Researcher: The target is a glyoxalase from Azospirillum: MSDQTVIHPPSGTGILIAVGGAEDGLIDQHFGQAEEFLVYALEPGGGRLIERRFIAVHSRGGEDRRATIVRMLGDCRALLVAKVGEAPRKLLADAGIEATDRFAGRSVEAALAELAMTA

The starting binder is a nanobody, numbered sequentially along its chain: EVQLVESGGGVVQPGGSLRLSCAASGFTFSRSLMYWYRQAAGIERELIASINIRGSPNYVDSVKGRFTISRDNSENTMYLQMNSLRAEDTGLYYCAALEITIYSPGYFSIRDYWGQGTLVTVSS

This is the structural model for those sequences.
């Protein structure tokens, strides 16, 4: 759990997918630019949005931005962004979060449907 | 061992056509998302087309209407038909795959695979 005792809503598969700042419904935010993450529960046919998590809300004094992100997304198995460098990708992978930019420019709906299809 | 082997590149004149193939082995092709990328000299690789496990394609605007991506799961092969080629289509063309495995909340993985590239040169 990220920053307090929180009861997560039920999900269909128990798998949570984070998406970096997709305000316009597209995966177009780079990892380094995202200020928020949309968290989806993976379900048959796609994903269900369960909450938005803002870096500013989760930030702690003296904590590095990347460490905040790892902690606030600790219940997520994947992170979809438009671009992610090798260093942050490895940091996230070490924490069990698979970051990918293979869905860059796609709608969030289409990307989550693709993930759900492979399940 | 995973292999993605591109073929079909070559030299063509502007307005010409080429058909690229990507032969895949060592992973579950039929359950993988497949991609064509290209890289012109001095710039980063760019995605140009993708195709999902059900054969639905997606294209970037610069190739839409000229390029056709397809897949044949019985042959573990993806294709790119390139028509009306232009000088700006010159580059190294890469096949790529994203294998996603989901069995349960405790078993989730993503694997990225890349081919070696095949060179396409469009020149008079």
């Amino acid at each position: 759990m990220s920053d307090q005792t929180v009861i997560h809503p039920p999900s269909g598969t128990g798998i949570l997918i984070a998406v970096g700042g997709a305000e316009d419904g597209l995966i177009d935010q780079h990892f380094g630019q995202a200020e928020e993450f949309l968290v989806y529960a993976l379900e048959p046919g796609g994903g269900r949005l369960i909450e938005r998590r803002f870096i500013a809300v989760h930030s702690r004094g003296g904590e590095d931005r990347r460490a905040t992100i790892v902690r606030m997304l600790g219940d997520c198995r994947a992170l979809l962004v438009a671009k992610v460098g090798e260093a942050p990708r490895k940091l996230l992978a070490d924490a069990g979060i698979e970051a990918t930019d293979r869905f860059a420019g796609r709608s969030v709906e289409a990307a989550l449907a693709e993930l759900a299809m492979t399940a | 061992e995973v292999q993605l082997v591109e073929s079909g590149g070559g030299v063509v004149q502007p307005g010409g056509s080429l058909r690229l193939s990507c032969a895949a082995s060592g992973f579950t092709f039929s359950r993988s998302l497949m991609y064509w990328y290209r890289q012109a000299a001095g710039i980063e690789r760019e995605l140009i087309a993708s195709i999902n496990i059900r054969g639905s394609p997606n294209y970037v605007d610069s190739v839409k209407g000229r390029f056709t991506i397809s897949r044949d799961n019985s042959e573990n092969t993806m294709y790119l038909q390139m028509n009306s080629l232009r000088a700006e289509d010159t580059g190294l063309y890469y096949c790529a795959a994203l294998e996603i495995t989901i069995y349960s909340p405790g078993y989730f993985s993503i694997r990225d695979y890349w081919g070696q590239g095949t060179l396409v040169t469009v020149s008079s």

Where does it sit?

Modeller: Its CDR1 and CDR2 loops meet the target helix around Glu114, Met117 and Thr118. CDR3 reaches strands bearing target Ile15, Ala78 and Glu98, and several binder side chains surround target Arg102. All structures and binding effects here are computed, not measured.

Researcher: True or false: a binder with leucine in place of Tyr35 and lysine in place of Arg54 binds less tightly.

Modeller: True, predicted binding is far weaker. Tyr35 lies against target Arg102 and Arg54 against target Met117, but the variant has no reliable placement, so the damage cannot be traced to either swap.

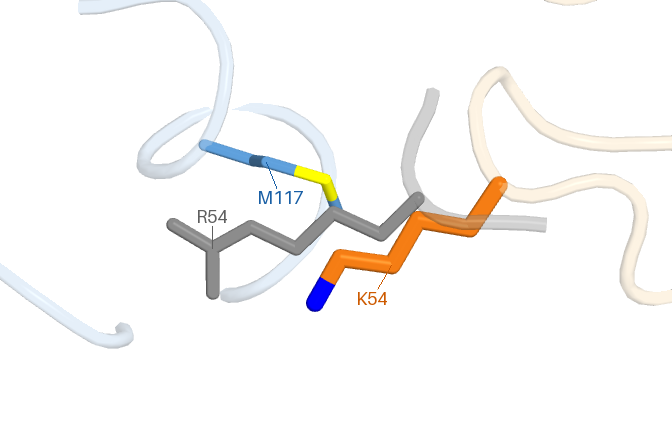
Lysine (orange) in place of Arg54 (gray), with target Met117 (blue). These views use one predicted model apiece and draw its polar contacts as dashes; the description keeps to bonds found in a majority of the models.

Researcher: What would you expect from asparagine in place of Arg31 and tryptophan in place of Asp112?

Modeller: Much weaker predicted binding. Arg31 hydrogen-bonds to the target backbone at Thr118 and Ala119, and Asp112 forms a salt bridge with target Arg102. Losing either could matter, though the variant's contacts are uncertain.

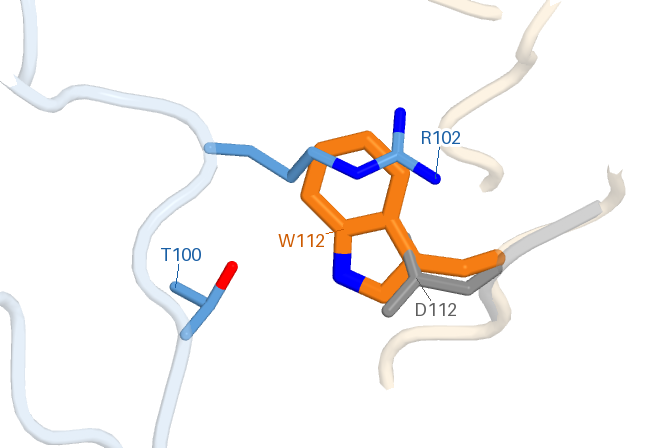
Tryptophan in place of Asp112, with target Thr100 and Arg102.

Researcher: Do proline in place of Ser104 and phenylalanine in place of Tyr113 leave binding unchanged?

Modeller: No, predicted binding goes up. Tyr113 only grazes target Arg102, whereas Phe113 makes a backbone hydrogen bond to it, and binder Asn52 gains contact with target Met117. Pro104 gives up serine's faint contact with target Ile15 but may stiffen CDR3. Both swaps enter the working design.

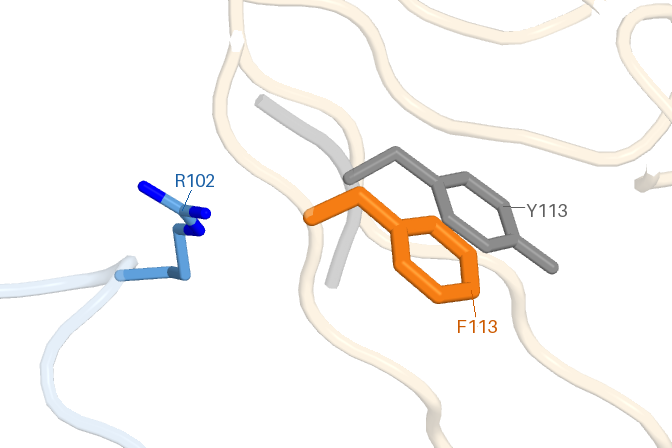
Phenylalanine in place of Tyr113, with target Arg102.

Researcher: True or false: proline in place of Leu33 with isoleucine in place of Phe108 loosens binding.

Modeller: True, the modelled hold is weaker. Position 33 keeps target Glu114 but loses target Phe103. Phe108 spans target Ile15, Ile17, Leu42, Arg77 and Ala78, of which isoleucine keeps only Arg77. Binder Tyr107 also meets that arginine, while Phe113 loses its hydrogen bond. Reduced hydrophobic contact is a plausible cause.

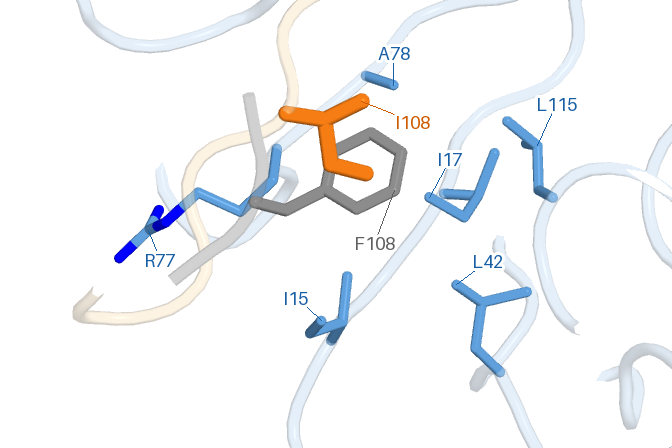
Isoleucine in place of Phe108, with target Ile15, Ile17, Arg77 and Ala78.

Researcher: What should tryptophan in place of Tyr35 and valine in place of Arg54 do?

Modeller: Probably nothing, as computed binding is about equal. Tryptophan still rests on target Arg102 and adds a hydrogen bond to its backbone. The shorter valine scarcely reaches target Met117, and binder Leu33 loses target Glu114. Gains and losses may cancel, and neither swap is kept.

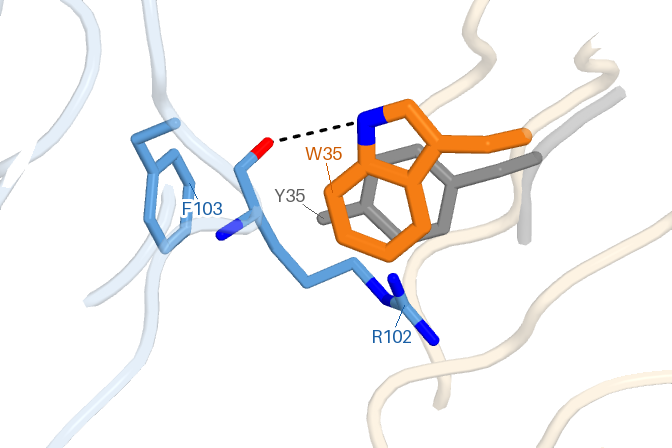
Tryptophan in place of Tyr35, with target Arg102 and Phe103.

Researcher: Does serine in place of Asn52 leave binding unchanged?

Modeller: Yes, roughly, in the prediction. This CDR2 position trades contact with target Met117 for a light touch on target Glu114. Binder Ile102 gains target Ala116, and Phe113 loses its hydrogen bond. The working design retains asparagine.

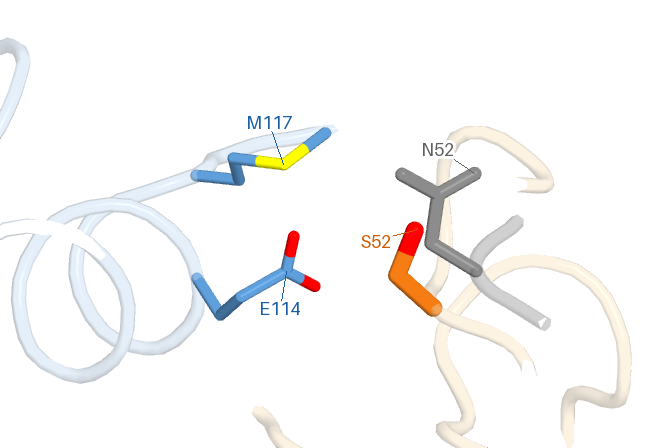
Serine in place of Asn52, with target Glu114 and Met117.

Researcher: True or false: valine in place of Leu33 with aspartate in place of Asn52 weakens binding.

Modeller: True, and the predicted drop is large. Valine touches target Glu114 but misses target Phe103. Aspartate leaves target Met117 and brings a negative charge beside that same glutamate. Lost packing and repulsion may both contribute.

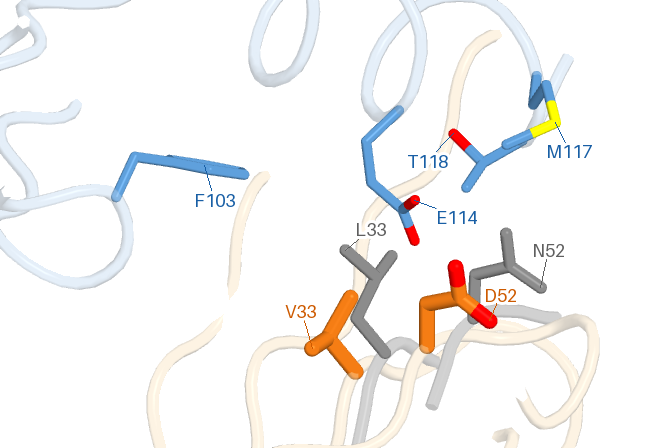
Valine in place of Leu33 and aspartate in place of Asn52, with target Phe103, Glu114 and Met117.

Researcher: What do you expect of asparagine in place of Leu33 and arginine in place of Tyr107?

Modeller: Weaker modelled binding. Asn33 hydrogen-bonds to target Glu114 but gives up target Phe103, while either residue at 107 merely brushes target Ile15. A polar bond seems a poor substitute for leucine against an aromatic ring, though the swaps are not separated.

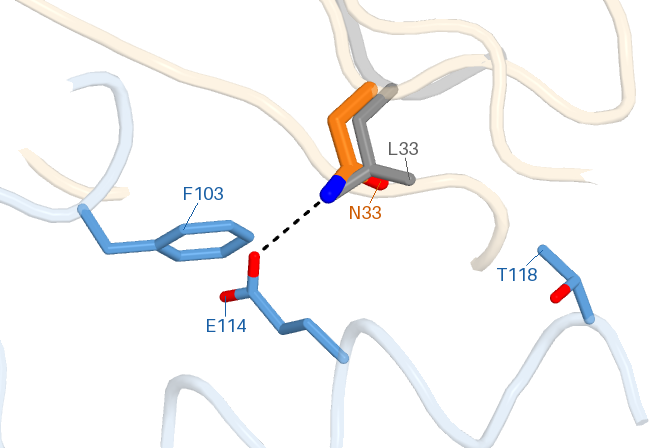
Asparagine in place of Leu33, with target Phe103 and Glu114.

Researcher: Does lysine in place of Leu33, alone, leave binding unchanged?

Modeller: No, predicted binding falls sharply, with no dependable binding position. Although target Glu114 offers an opposite charge, leucine's nonpolar contact with target Phe103 appears to matter more.

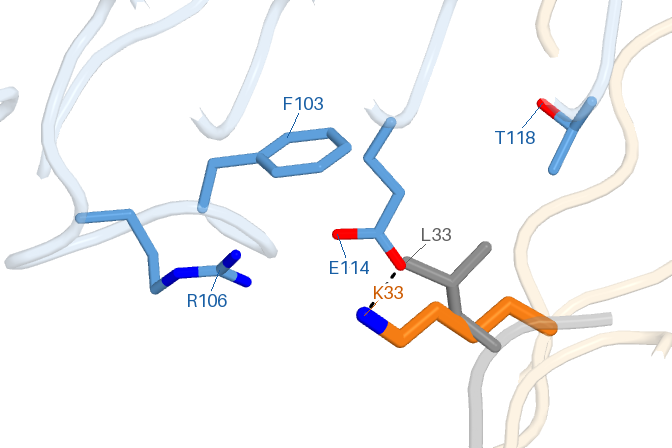
Lysine in place of Leu33, with target Phe103, Arg106 and Glu114.

Researcher: True or false: glutamine in place of Phe113 gives a looser binder.

Modeller: True, as modelled. The backbone hydrogen bond to target Arg102 fades to a marginal contact. Glutamine has the same backbone atoms, so the phenyl ring may help by positioning them.

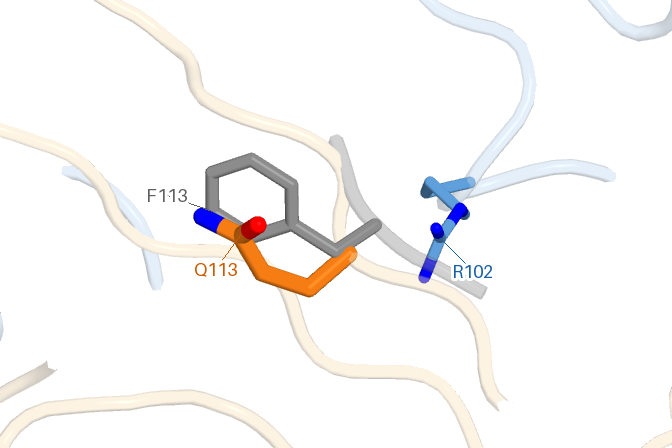
Glutamine in place of Phe113, with target Arg102.

Researcher: How would threonine in place of Tyr103 and leucine in place of Ile110 affect binding?

Modeller: They are predicted to strengthen it, and both join the working design. Neither residue at 103 has a lasting target contact, and leucine meets target Glu98 and Thr100 just as isoleucine does. Those contacts do not explain the gain, but a new salt bridge from binder Asp112 to target Arg89 might contribute.

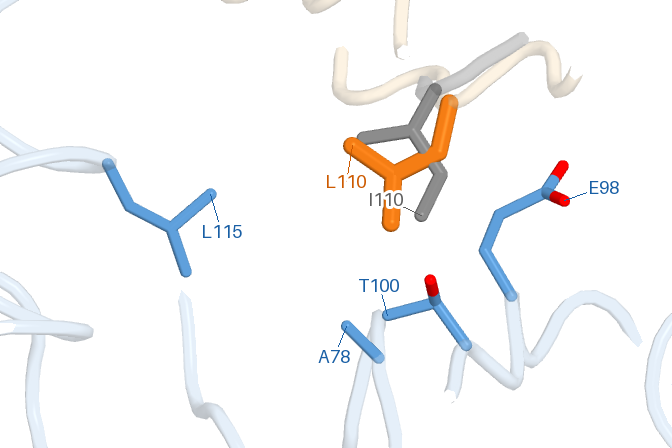
Leucine in place of Ile110, with target Glu98 and Thr100.

Researcher: Is binding unchanged with leucine in place of Phe108?

Modeller: No, computed binding rises, and the swap is kept. Leucine retains target Ile15, Ala78 and Glu98, while contacts with target Ile17 and Arg77 drop away in this model. It may fit more comfortably than the ring, but the contacts alone do not show why.

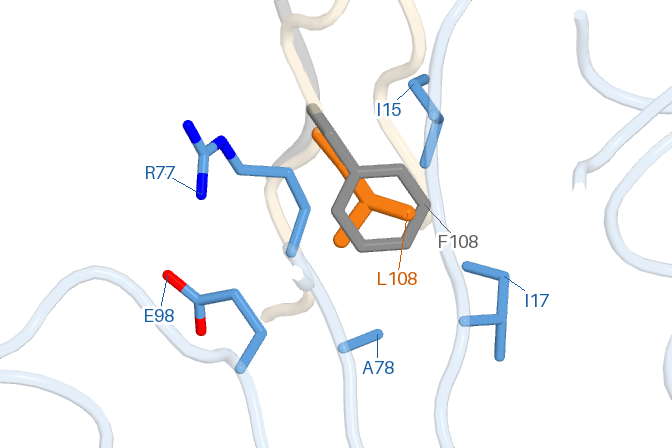
Leucine in place of Phe108, with target Ile15, Ala78 and Glu98.

Researcher: True or false: glutamate in place of Asp112 weakens binding.

Modeller: False, it is predicted to bind more tightly, and is carried forward. Glutamate keeps the packing and salt bridge with target Arg102, and binder Ile102 gains target Leu115. Yet the bridge to target Arg89 and Phe113's hydrogen bond disappear, and the like-charged target Asp101 is close. Perhaps the longer side chain meets Arg102 at a better angle.

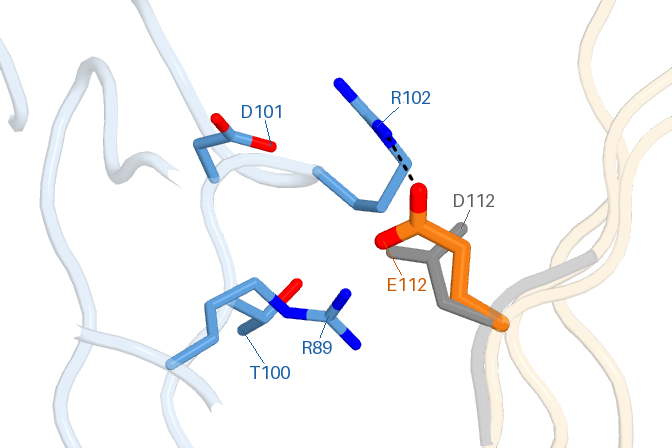
Glutamate in place of Asp112, with target Arg89, Asp101 and Arg102.

Researcher: What would tyrosine in place of Ile53 and arginine in place of Glu112 do?

Modeller: Greatly weaken predicted binding, leaving the placement uncertain. Ile53 nestles against target Met117 and Thr118, where tyrosine may be too bulky. Arginine puts a positive charge where target Arg102 had an acidic partner. Either could be responsible.

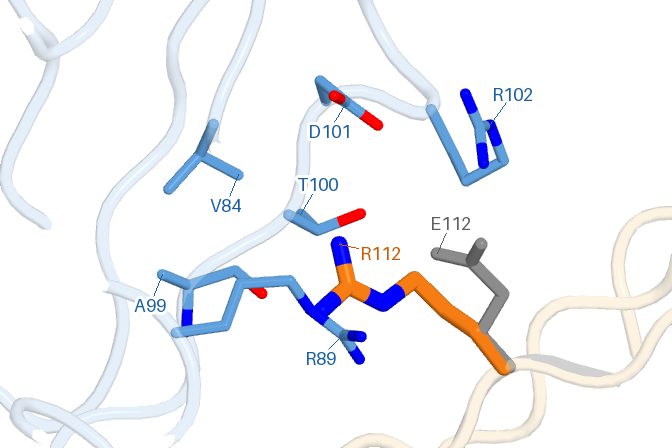
Arginine in place of Glu112, with target Arg89, Asp101 and Arg102.

Researcher: Do glycine in place of Leu98 and histidine in place of Leu110 leave binding unchanged?

Modeller: No, modelled binding drops steeply, and no convincing complex emerges. Leu98 covers target Arg102 and Phe103, and Leu110 covers target Glu98 and Thr100. Glycine removes a side chain and histidine adds polarity, so both patches may suffer.

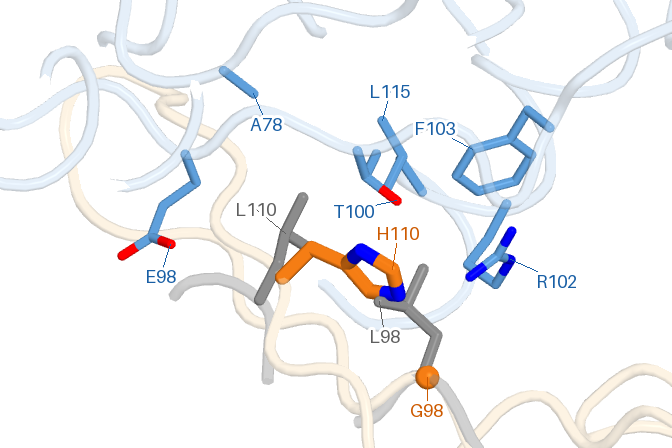
Glycine in place of Leu98 and histidine in place of Leu110, with target Glu98, Thr100, Arg102 and Phe103.

Researcher: True or false: glutamine in place of Leu110 with aspartate in place of Glu112 loosens binding.

Modeller: True, by a wide predicted margin. It is unclear whether the contacts with target Glu98, Thr100 and Arg102 survive. An earlier working design differs only in having Leu110 and does settle on the target, which points to polar glutamine as the main problem.

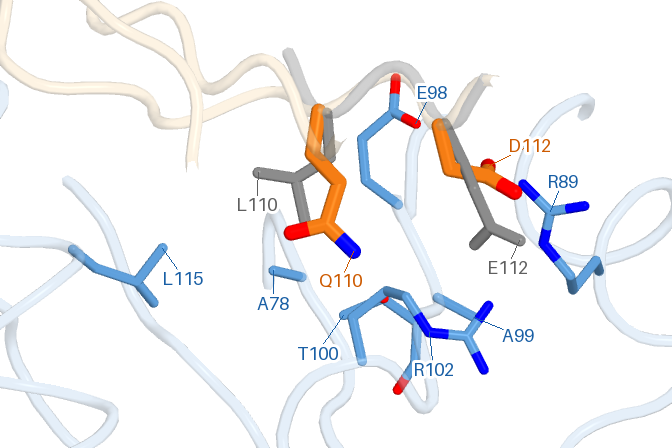
Glutamine in place of Leu110 and aspartate in place of Glu112, with target Glu98, Thr100 and Arg102.

Researcher: Which variant ranks highest overall?

Modeller: The one carrying Thr103, Pro104, Leu108, Leu110, Glu112 and Phe113, predicted to bind far better than the start: EVQLVESGGGVVQPGGSLRLSCAASGFTFSRSLMYWYRQAAGIERELIASINIRGSPNYVDSVKGRFTISRDNSENTMYLQMNSLRAEDTGLYYCAALEITITPPGYLSLREFWGQGTLVTVSS

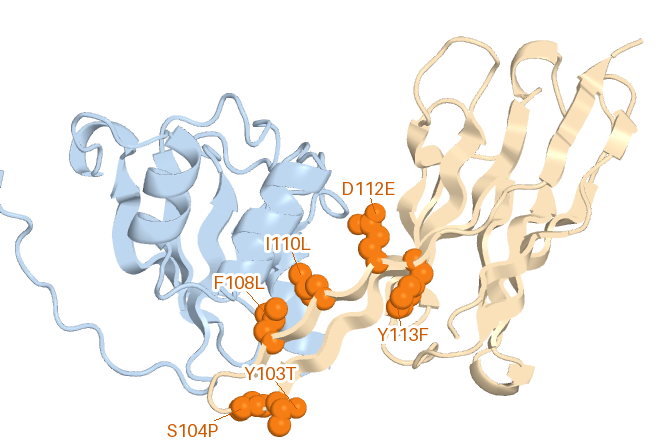
The final complex, with the target pale blue, the binder pale orange and the changed side chains as orange spheres.

Researcher: What does this target want from a binder?

Modeller: The predictions favor enclosing target Arg102 with an acid at binder position 112, preferably glutamate, an aromatic residue at 35, and Tyr37, Leu98 and Trp114. Phenylalanine does better than glutamine at 113. They also favor leucine at 33 against target Phe103, and at 108 and 110 along the target's strands.

Binder Arg31, Ile53, Ile100 and Ile102 hold the target helix and its end, and Glu44 pairs with target Lys83, though no variant isolates their roles. Positions 52 and 54 appear to allow some smaller neutral residues.

The predictions disfavor polar, charged or shortened side chains at 33 and polar ones at 110. On the less certain evidence of paired swaps, they also argue against like charges facing each other: an acid at 52 beside target Glu114, or a base at 112 beside target Arg102.